# Mutating a minibinder against a bacterial globin

The target is a globin from the Terrabacteria group: MDPVGLVYKAIGSDEPFYRLVEHFYAGVEKDPILRPLYPEDLAPGKEHLALFLIQRTGGRQTYSEQRGHPRMRQRHMPFKIGRKERDAWIKNMDAALDAVPEFAPHAQTMREFFDSFATFMINQPE

The starting design is a 74-residue minibinder: QKRKLTNKELMLDLMYQLAVKEKAARGETKPPNFGDMQELYFELVAKGYIKDNGKVTREKAERFSKEYGLELNQ

This is the structural model for those sequences.
């Protein structure tokens, strides 16, 4: 079993995951680096991220049950993500992890997971 | 001559292609934003195309491309 996949059972409920995500997106809303990168209505993203984290950490599989897609044509990516955007994302998620005590025993595990995401999303040369 | 894309670069390209397809299918006219790409990244982790540490193999990128009908621009 992977360490991320054990977190939900250790925490024991959905509610801390929703609090984590609320804190993260409250930070995004006030962050001039991140805010322009997200849609005006943050509510769908909050729900989706909370459900993903619950599922990824070993909770219910609601996230996978809700996803679907159709098709069409591509365009070039219109936004730039460099180290500044990466660092802002991590700063806001670290603050969210600090704000939810249930995550304290899991902070290193979750930080490593989130750091990998934020680094992956860099689309500018370093 | 341009160099071959790394596995990460290839996957980002494929992900953007899919995000465009999905937004268009929903009737949305704006291009995908970072939030759309964030959601797709986590979906691909859940589906096993991207590892927890952000690594992607060439094989998994090729599988993703084939399954979603995307252009593999190696």
């Amino acid at each position: 079993m992977d360490p991320v996949g054990l977190v939900y059972k250790a925490i024991g409920s959905d509610e801390p995951f929703y609090r984590l995500v609320e804190h993260f997106y409250a930070g995004v809303e006030k962050d001039p680096i991140l805010r322009p990168l997200y849609p005006e209505d943050l509510a769908p993203g909050k729900e989706h991220l909370a459900l993903f984290l619950i599922q990824r950490t070993g909770g219910r599989q609601t996230y996978s049950e809700q996803r679907g897609h159709p098709r069409m044509r591509q365009r070039h990516m219109p936004f730039k993500i460099g180290r500044k955007e990466r660092d802002a994302w991590i700063k806001n998620m670290d603050a969210a992890l600090d704000a939810v005590p249930e995550f304290a025993p899991h902070a290193q595990t979750m930080r490593e997971f989130f750091d990998s995401f934020a680094t992956f999303m860099i689309n500018q040369p370093e | 001559q341009k160099r071959k894309l790394t596995n990460k670069e290839l996957m980002l390209d494929l992900m953007y292609q899919l995000a465009v397809k999905e937004k268009a299918a929903r009737g949305e006219t704006k291009p995908p934003n970072f939030g759309d790409m964030q959601e797709l990244y986590f979906e691909l982790v859940a589906k096993g195309y991207i590892k927890d540490n952000g690594k992607v193999t060439r094989e998994k990128a090729e599988r993703f491309s084939k399954e979603y009908g995307l252009e593999l621009n190696q």

All structures and outcomes here are computed predictions, untested by experiment.

## 1. Tyr41 to Gln, Ala46 to Pro, Tyr68 to Ala

What happens when these mutations replace binder side chains resting on target Phe117 and Phe120 (Tyr41), Phe52 and Tyr63 (Ala46), and His69 (Tyr68)?

The variant is computed to be strongly unfavorable, with no reliable placement on the target, so the starting design remains the incumbent, the best so far. Proline may disrupt the second helix, and losing aromatic packing could add to the cost.

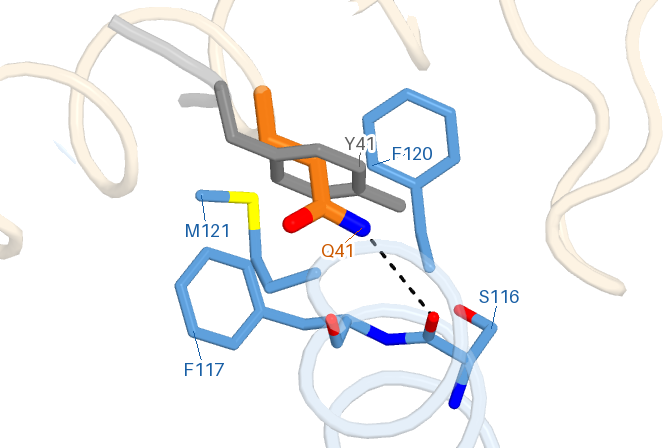
Tyr41 to Gln, with the old side chain gray, the new one orange, and target Phe117, Phe120 and Met121 blue. These views use one predicted model apiece and draw its polar contacts as dashes; the text counts only contacts that most of the models share.

## 2. Val20 to Thr, Tyr41 to Leu

How does the binder respond to changing Val20, which touches target Arg73 and Gln74, along with Tyr41, against target Phe117 and Phe120?

This pair is also computed to be strongly unfavorable, leaving the docking uncertain. Neither glutamine nor leucine preserves the ring at binder position 41, which the target phenylalanines may prefer, though neither is tested alone.

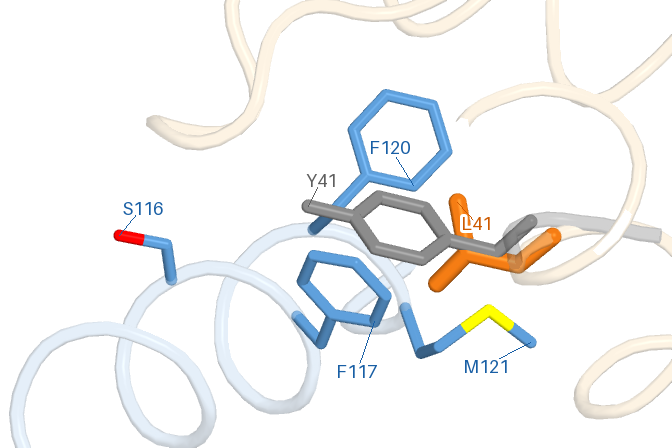
Tyr41 to Leu beside target Phe117, Phe120 and Met121.

## 3. Lys8 to Arg, Phe34 to Leu

Binder Lys8 hydrogen-bonds to the target backbone at Thr119, Phe120 and Ile122, while Phe34 sits among target Leu37, Tyr38, Phe79, Ile81, Trp89, Phe117 and Met121. What do arginine and leucine do here?

Computed to be favorable, they give a new incumbent. Arg8 keeps the bonds to target Phe120 and Ile122, and Leu34 no longer reaches target Phe79, Trp89 or Phe117. Binder Leu12, Tyr16 and Asn33 gain packing against target Met121, Phe79 and Leu37, respectively, which may compensate. Neither mutation can be credited alone.

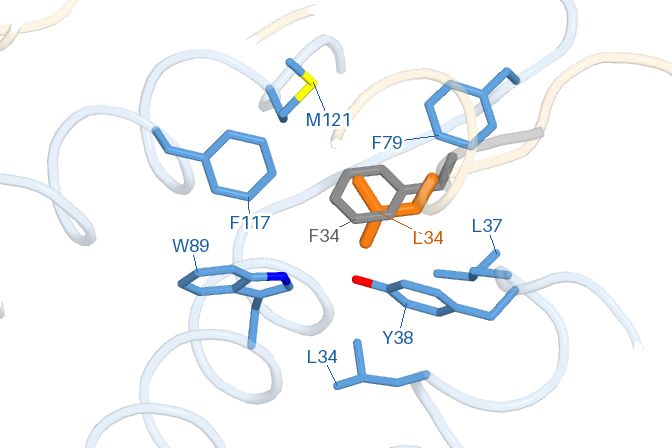
Phe34 to Leu among target Leu37, Tyr38, Phe79 and Trp89.

## 4. Arg8 to Leu, Gln17 to Thr, Leu34 to Tyr

What follows from replacing Arg8, bonded to the target backbone, Gln17, against target Gln74, and Leu34, in the hydrophobic pocket beside target Leu37?

The combination is computed to be unfavorable and is dropped. Tyr34 recovers phenylalanine's contacts and Thr17 bonds to the backbone of target Arg75, but Leu8 only touches target Phe120. Losing arginine's hydrogen bonds, or burying a tyrosine hydroxyl, may outweigh the gains.

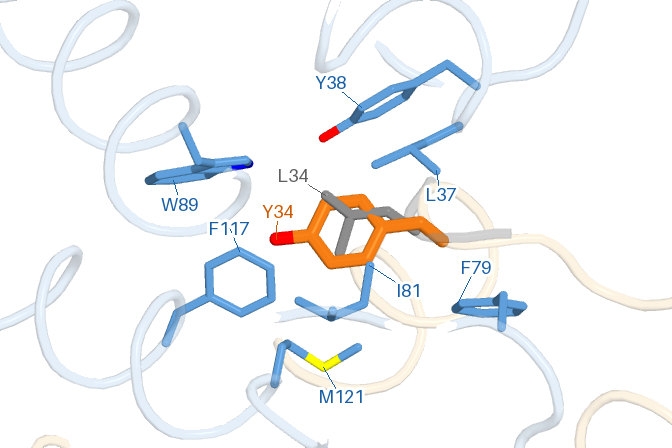
Leu34 to Tyr with target Phe79, Ile81, Trp89 and Phe117.

## 5. Gln38 to Asn, Glu43 to Arg

Binder Gln38 hydrogen-bonds to target Tyr25, Tyr38 and Trp89, and the backbone of Glu43 bonds to target Tyr63. What comes of shortening one and reversing the other's charge?

The result is computed to be strongly unfavorable, and no dependable complex emerges. Asparagine may be too short to reach those partners, while Arg43 could repel nearby target Arg67.

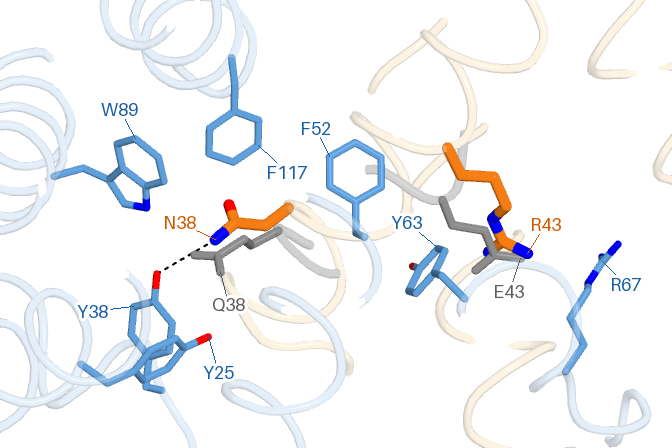
Gln38 to Asn and Glu43 to Arg near target Tyr25, Tyr38, Tyr63, Arg67 and Trp89.

## 6. Glu22 to Asp, Ala24 to Lys, Gln38 to Phe

What if hydrogen-bonding Gln38 becomes aromatic, alongside mutations at Glu22, which grazes target Pro70, and Ala24, which has no lasting contact?

The incumbent stays, as this variant is computed to be strongly unfavorable and cannot be placed with confidence. Phenylalanine probably crowds the site while leaving the target's tyrosine hydroxyls and tryptophan NH without their partner.

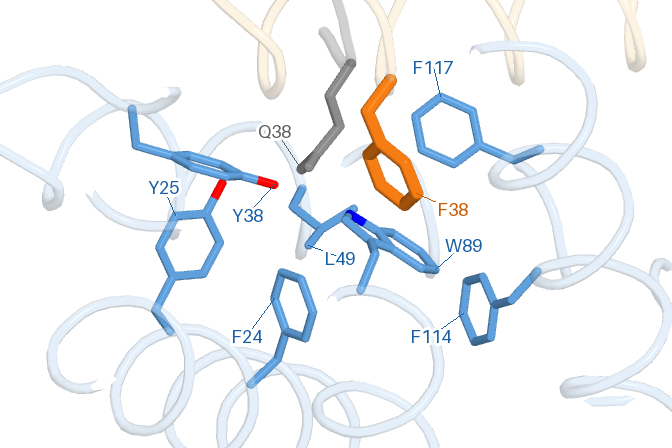
Gln38 to Phe among target Tyr25, Tyr38, Trp89 and Phe117.

## 7. Gly35 to Ala, Glu39 to Asp, Ser65 to Ala

Binder Gly35 shares a backbone hydrogen bond with target Leu37, Glu39 bonds to target His48, and Ser65 lies off the interface. How do these small mutations fare?

Together they are computed to be favorable and are carried forward. Ala35 keeps its bond and adds packing against target Tyr38, Asp39 still engages target His48, and Ala65 stays out of contact. The added packing or alanine's preference for helices may explain the gain.

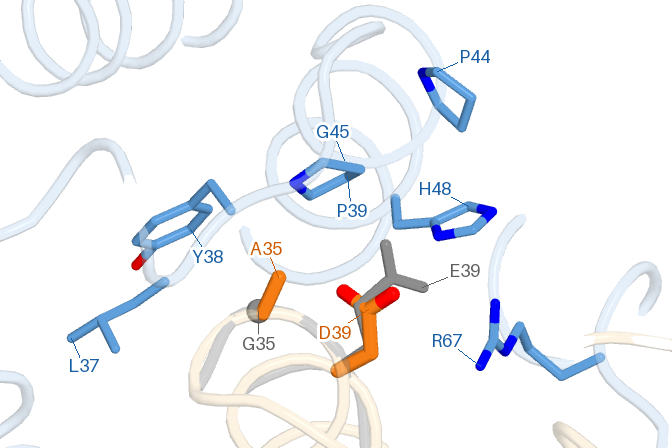
Glu39 to Asp and Gly35 to Ala beside target Leu37, Tyr38 and His48.

## 8. Gln38 to Leu, Ile50 to Pro

What is the effect of replacing Gln38, bonded to target Tyr25, Tyr38 and Trp89, and Ile50, a loop residue leaning on target Phe120?

It is computed to be strongly unfavorable, with no trustworthy docking. Leucine approximates glutamine's size but cannot make its hydrogen bonds, suggesting that polarity matters here. Proline may also distort the loop.

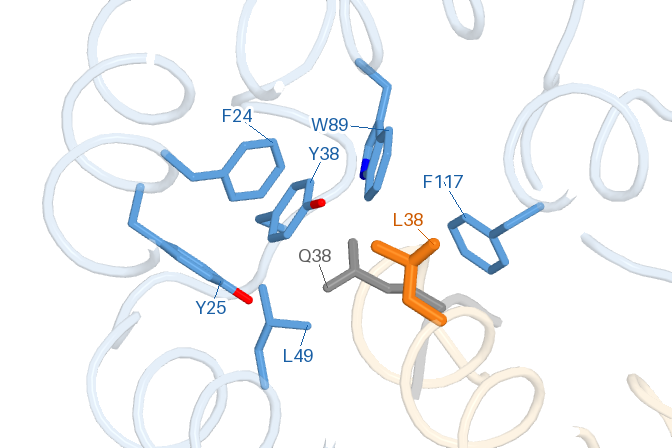
Gln38 to Leu with target Tyr25, Tyr38 and Trp89.

## 9. Gln17 to Ser, Leu34 to Ala

Binder Gln17 now only brushes target Gln74, while Leu34 contacts target Leu37, Tyr38, Ile81 and Met121. What does shrinking both do?

The smaller pair is computed to be unfavorable. Ser17 bonds to the backbone of target Arg75, but Ala34 touches only target Leu37 and Phe79 and loses its backbone hydrogen bond. An underfilled pocket is a likely cause.

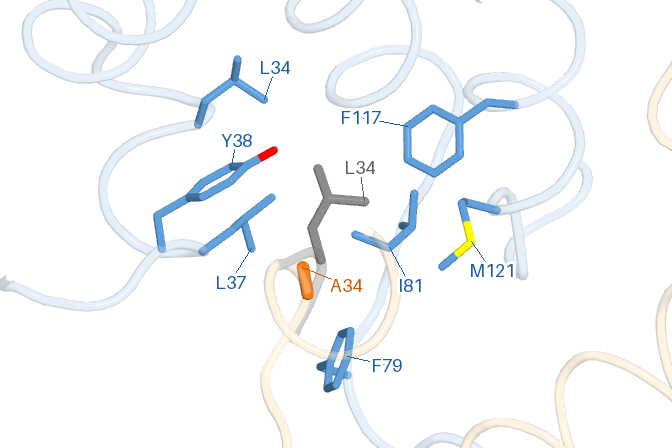
Leu34 to Ala among target Leu37, Tyr38, Phe79 and Ile81.

## 10. Gln17 to Met, Ala24 to Ile, Glu71 to Gly

How do mutations at the margins play out, where Gln17 skims target Gln74, Ala24 skims target Met72, and binder Glu71 has no regular partner?

They are computed to be unfavorable. Ile24 meets target Pro70 and Arg73, Met17 makes only glancing contact, and Gly71 stays clear. Binder Asn33 loses its hold on target Leu37, but contacts are gained elsewhere too, leaving no clear explanation.

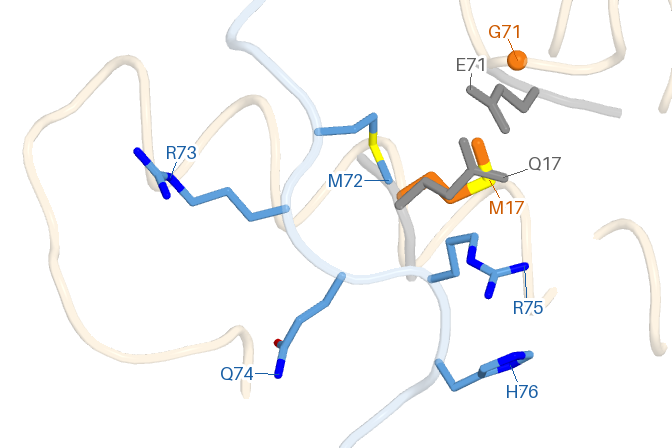
Gln17 to Met and Glu71 to Gly, with target Met72, Gln74 and Arg75.

## 11. Leu34 to Phe, Ala61 to Leu

What happens if Leu34, against target Leu37, Tyr38, Ile81 and Met121, reverts to phenylalanine while binder Ala61, off the interface, grows?

This variant is computed to be favorable and becomes the incumbent. Phe34 again reaches target Phe79, Trp89 and Phe117, and binder Glu22 gains contact with target Arg67. Fuller aromatic packing plausibly helps, although Leu61, still away from the target, could contribute within the binder.

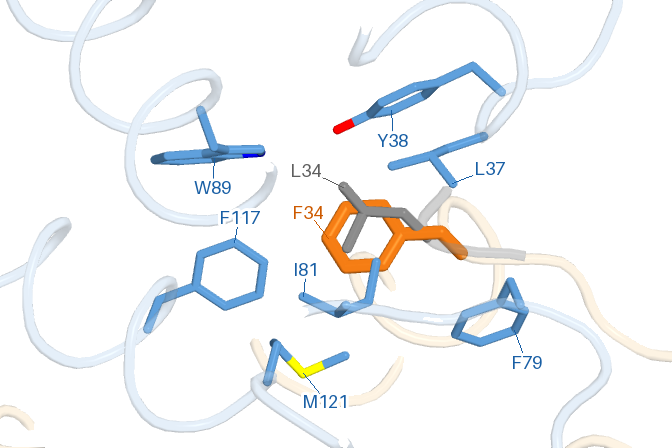
Leu34 to Phe among target Phe79, Trp89, Phe117 and Met121.

## 12. Lys51 to Asp, Gly54 to Ala

In a binder loop, Lys51 has no consistent target contact and Gly54 lightly touches target Ser116 and Phe120. What does mutating both bring?

The change is computed to be unfavorable. Ala54 presses against those same residues, but binder Ile50 loses target Phe120 and binder Asn53 loses its backbone bond to target Ser116. The added methyl may shift the loop.

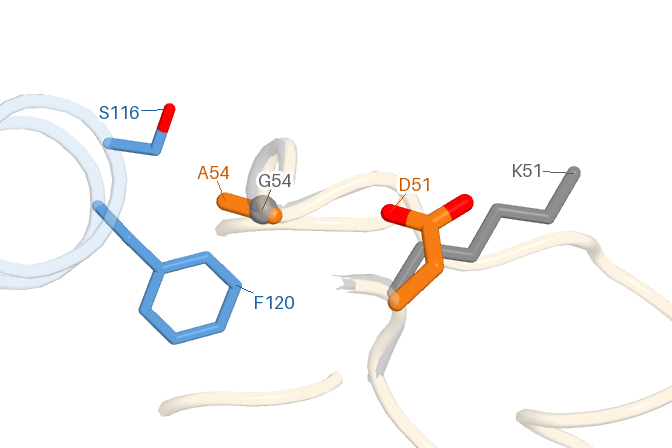
Gly54 to Ala and Lys51 to Asp, with target Ser116 and Phe120.

## 13. Glu22 to Asp, Phe34 to Leu

Binder Glu22 now forms a salt bridge with target Arg67, and Phe34 fills the aromatic pocket. How do smaller replacements compare?

They are computed to be unfavorable. Asp22 touches target Arg67 without the salt bridge, and Leu34 gives up target Phe79, Trp89 and Phe117. Either loss could matter, but leucine was part of a favorable pair in variant 3, so it appears tolerable in some settings.

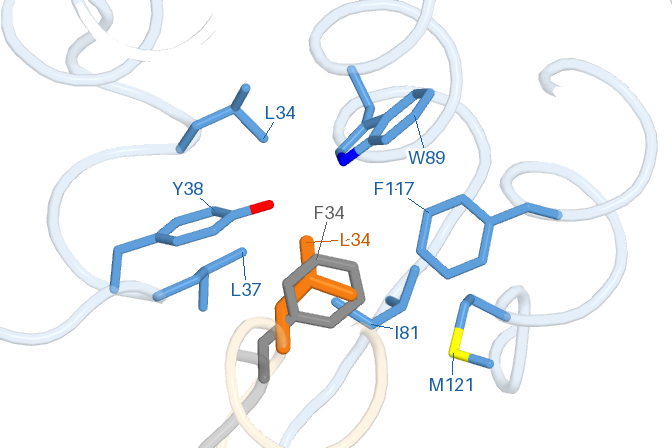
Phe34 to Leu beside target Leu37, Tyr38, Trp89 and Phe117.

## 14. Gln38 to Tyr, Asp52 to Tyr

What if tyrosines replace both Gln38, in its hydrogen-bond network, and Asp52, which pairs with target Arg56 and touches target Phe113 near like-charged target Asp2?

Computed to be strongly unfavorable, the variant has no convincing docked arrangement. Tyrosine can hydrogen-bond but is probably too bulky at binder position 38, and removing the salt bridge may add to the damage.

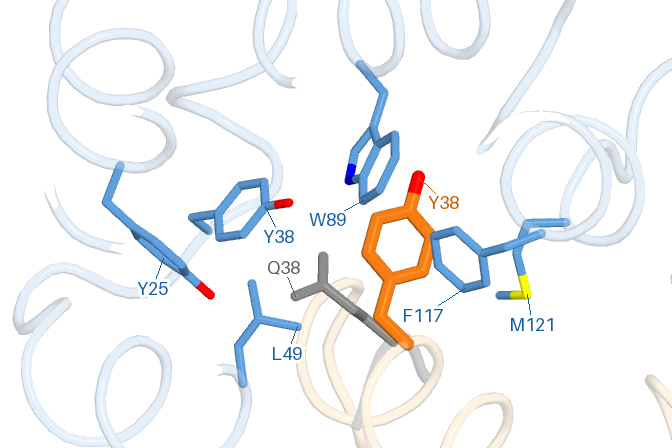
Gln38 to Tyr among target Tyr25, Tyr38, Leu49 and Trp89.

## 15. Val20 to Asp, Ala24 to Ser

Binder Val20 and Ala24 both lie against target Met72. What happens when they turn polar?

The mutations are computed to be unfavorable. Asp20 only grazes target Met72 and Arg73, and Ser24 scarcely reaches target Pro70. The methionine likely prefers nonpolar neighbors.

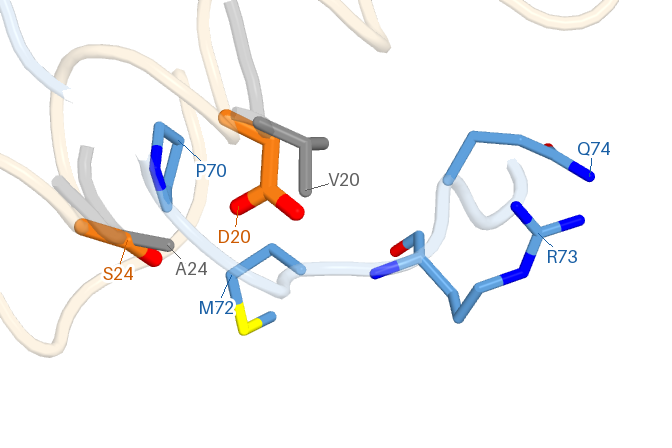
Val20 to Asp and Ala24 to Ser near target Pro70, Met72 and Arg73.

## 16. Arg3 to Lys, Asp39 to Phe, Asp52 to Ser

Binder Arg3 sits off the interface, Asp39 hydrogen-bonds to target His48 and, through its backbone, target Tyr63, and Asp52 pairs with target Arg56. What does replacing them yield?

The outcome is computed to be unfavorable. Phe39 touches the same partners without hydrogen bonds, Ser52 trades the salt bridge for a hydrogen bond, and Lys3 remains uninvolved. Binder Glu43 also loses its salt bridge to target Arg67, so reduced polar pairing may be responsible.

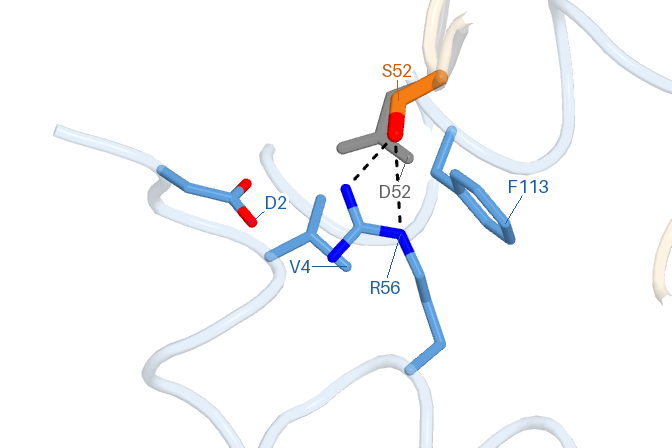
Asp52 to Ser with target Asp2, Arg56 and Phe113.

## 17. Tyr16 to Trp, Leu40 to Ile, Lys47 to Asn

Binder Tyr16 lies along the target loop from Gln74 to Pro78, Leu40 brushes target Arg67, and Lys47 puts a like charge near that arginine. How does the mutated trio perform?

It is computed to be strongly unfavorable. Trp16 bonds to the backbone of target Gln74 and exchanges target Arg75 for Phe79. Ile40 and Asn47 make no lasting contact, while binder Glu22 and Met37 lose packing against target Arg67 and Phe79, respectively. These modest shifts do not readily explain so large a setback.

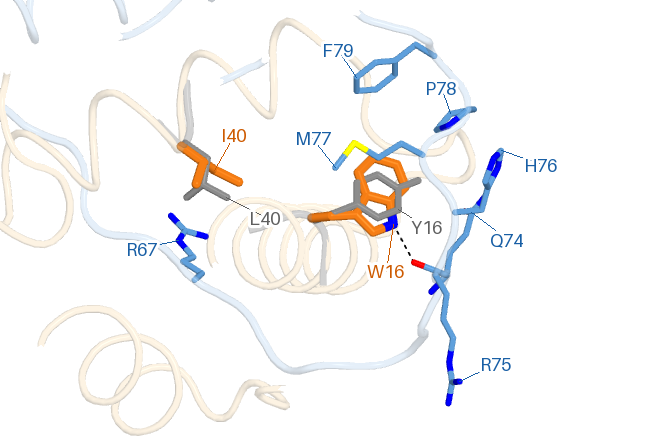
Tyr16 to Trp and Leu40 to Ile, with target Arg67 and Gln74 through Phe79.

## The final design

The best design overall is variant 11, computed to be far more favorable than the start, with a confidently predicted interface. It carries Lys8 to Arg, Gly35 to Ala, Glu39 to Asp, Ala61 to Leu and Ser65 to Ala, with Phe34 restored.

Its sequence is: QKRKLTNRELMLDLMYQLAVKEKAARGETKPPNFADMQDLYFELVAKGYIKDNGKVTREKLERFAKEYGLELNQ

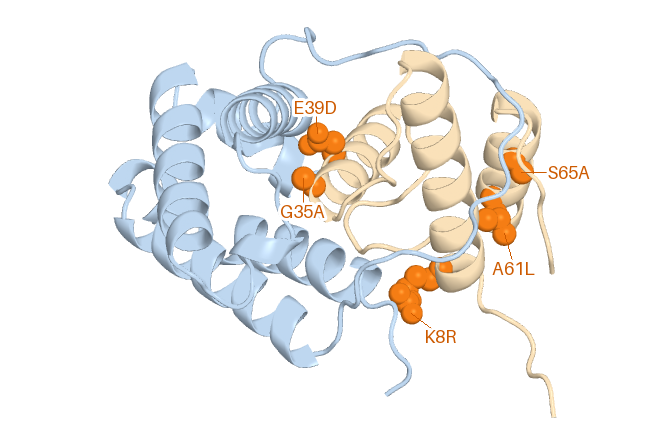
The final complex, with the target pale blue, the binder pale orange, and side chains that differ from the start as orange spheres.

## What does this target want from a binder?

The predictions favor an interface built on the binder's second helix, although no mutation is tested alone. The clearest preference is Gln38, bonded to target Tyr25, Tyr38 and Trp89: every variant replacing it fares much worse. Around it, they favor aromatic Phe34 in the pocket by target Phe79 and Trp89, aromatic Tyr41 against target Phe117 and Phe120, and small Ala35. Binder Phe42, never varied, adds packing around target Phe52 and Phe113.

Toward the edges, the predictions favor a hydrogen-bond donor such as Arg8 facing the target backbone, Tyr16 along the target loop, and nonpolar Val20 and Ala24 over target Met72. Acidic binder residues suit target Arg67 (Glu22 and Glu43), His48 (Asp39) and Arg56 (Asp52).

They argue against replacing binder Gln38, removing the ring at position 41, shrinking position 34 to alanine, and giving up the acidic pairings. Proline at 46 or 50, tryptophan at 16 and alanine at 54 also appear only in unfavorable variants.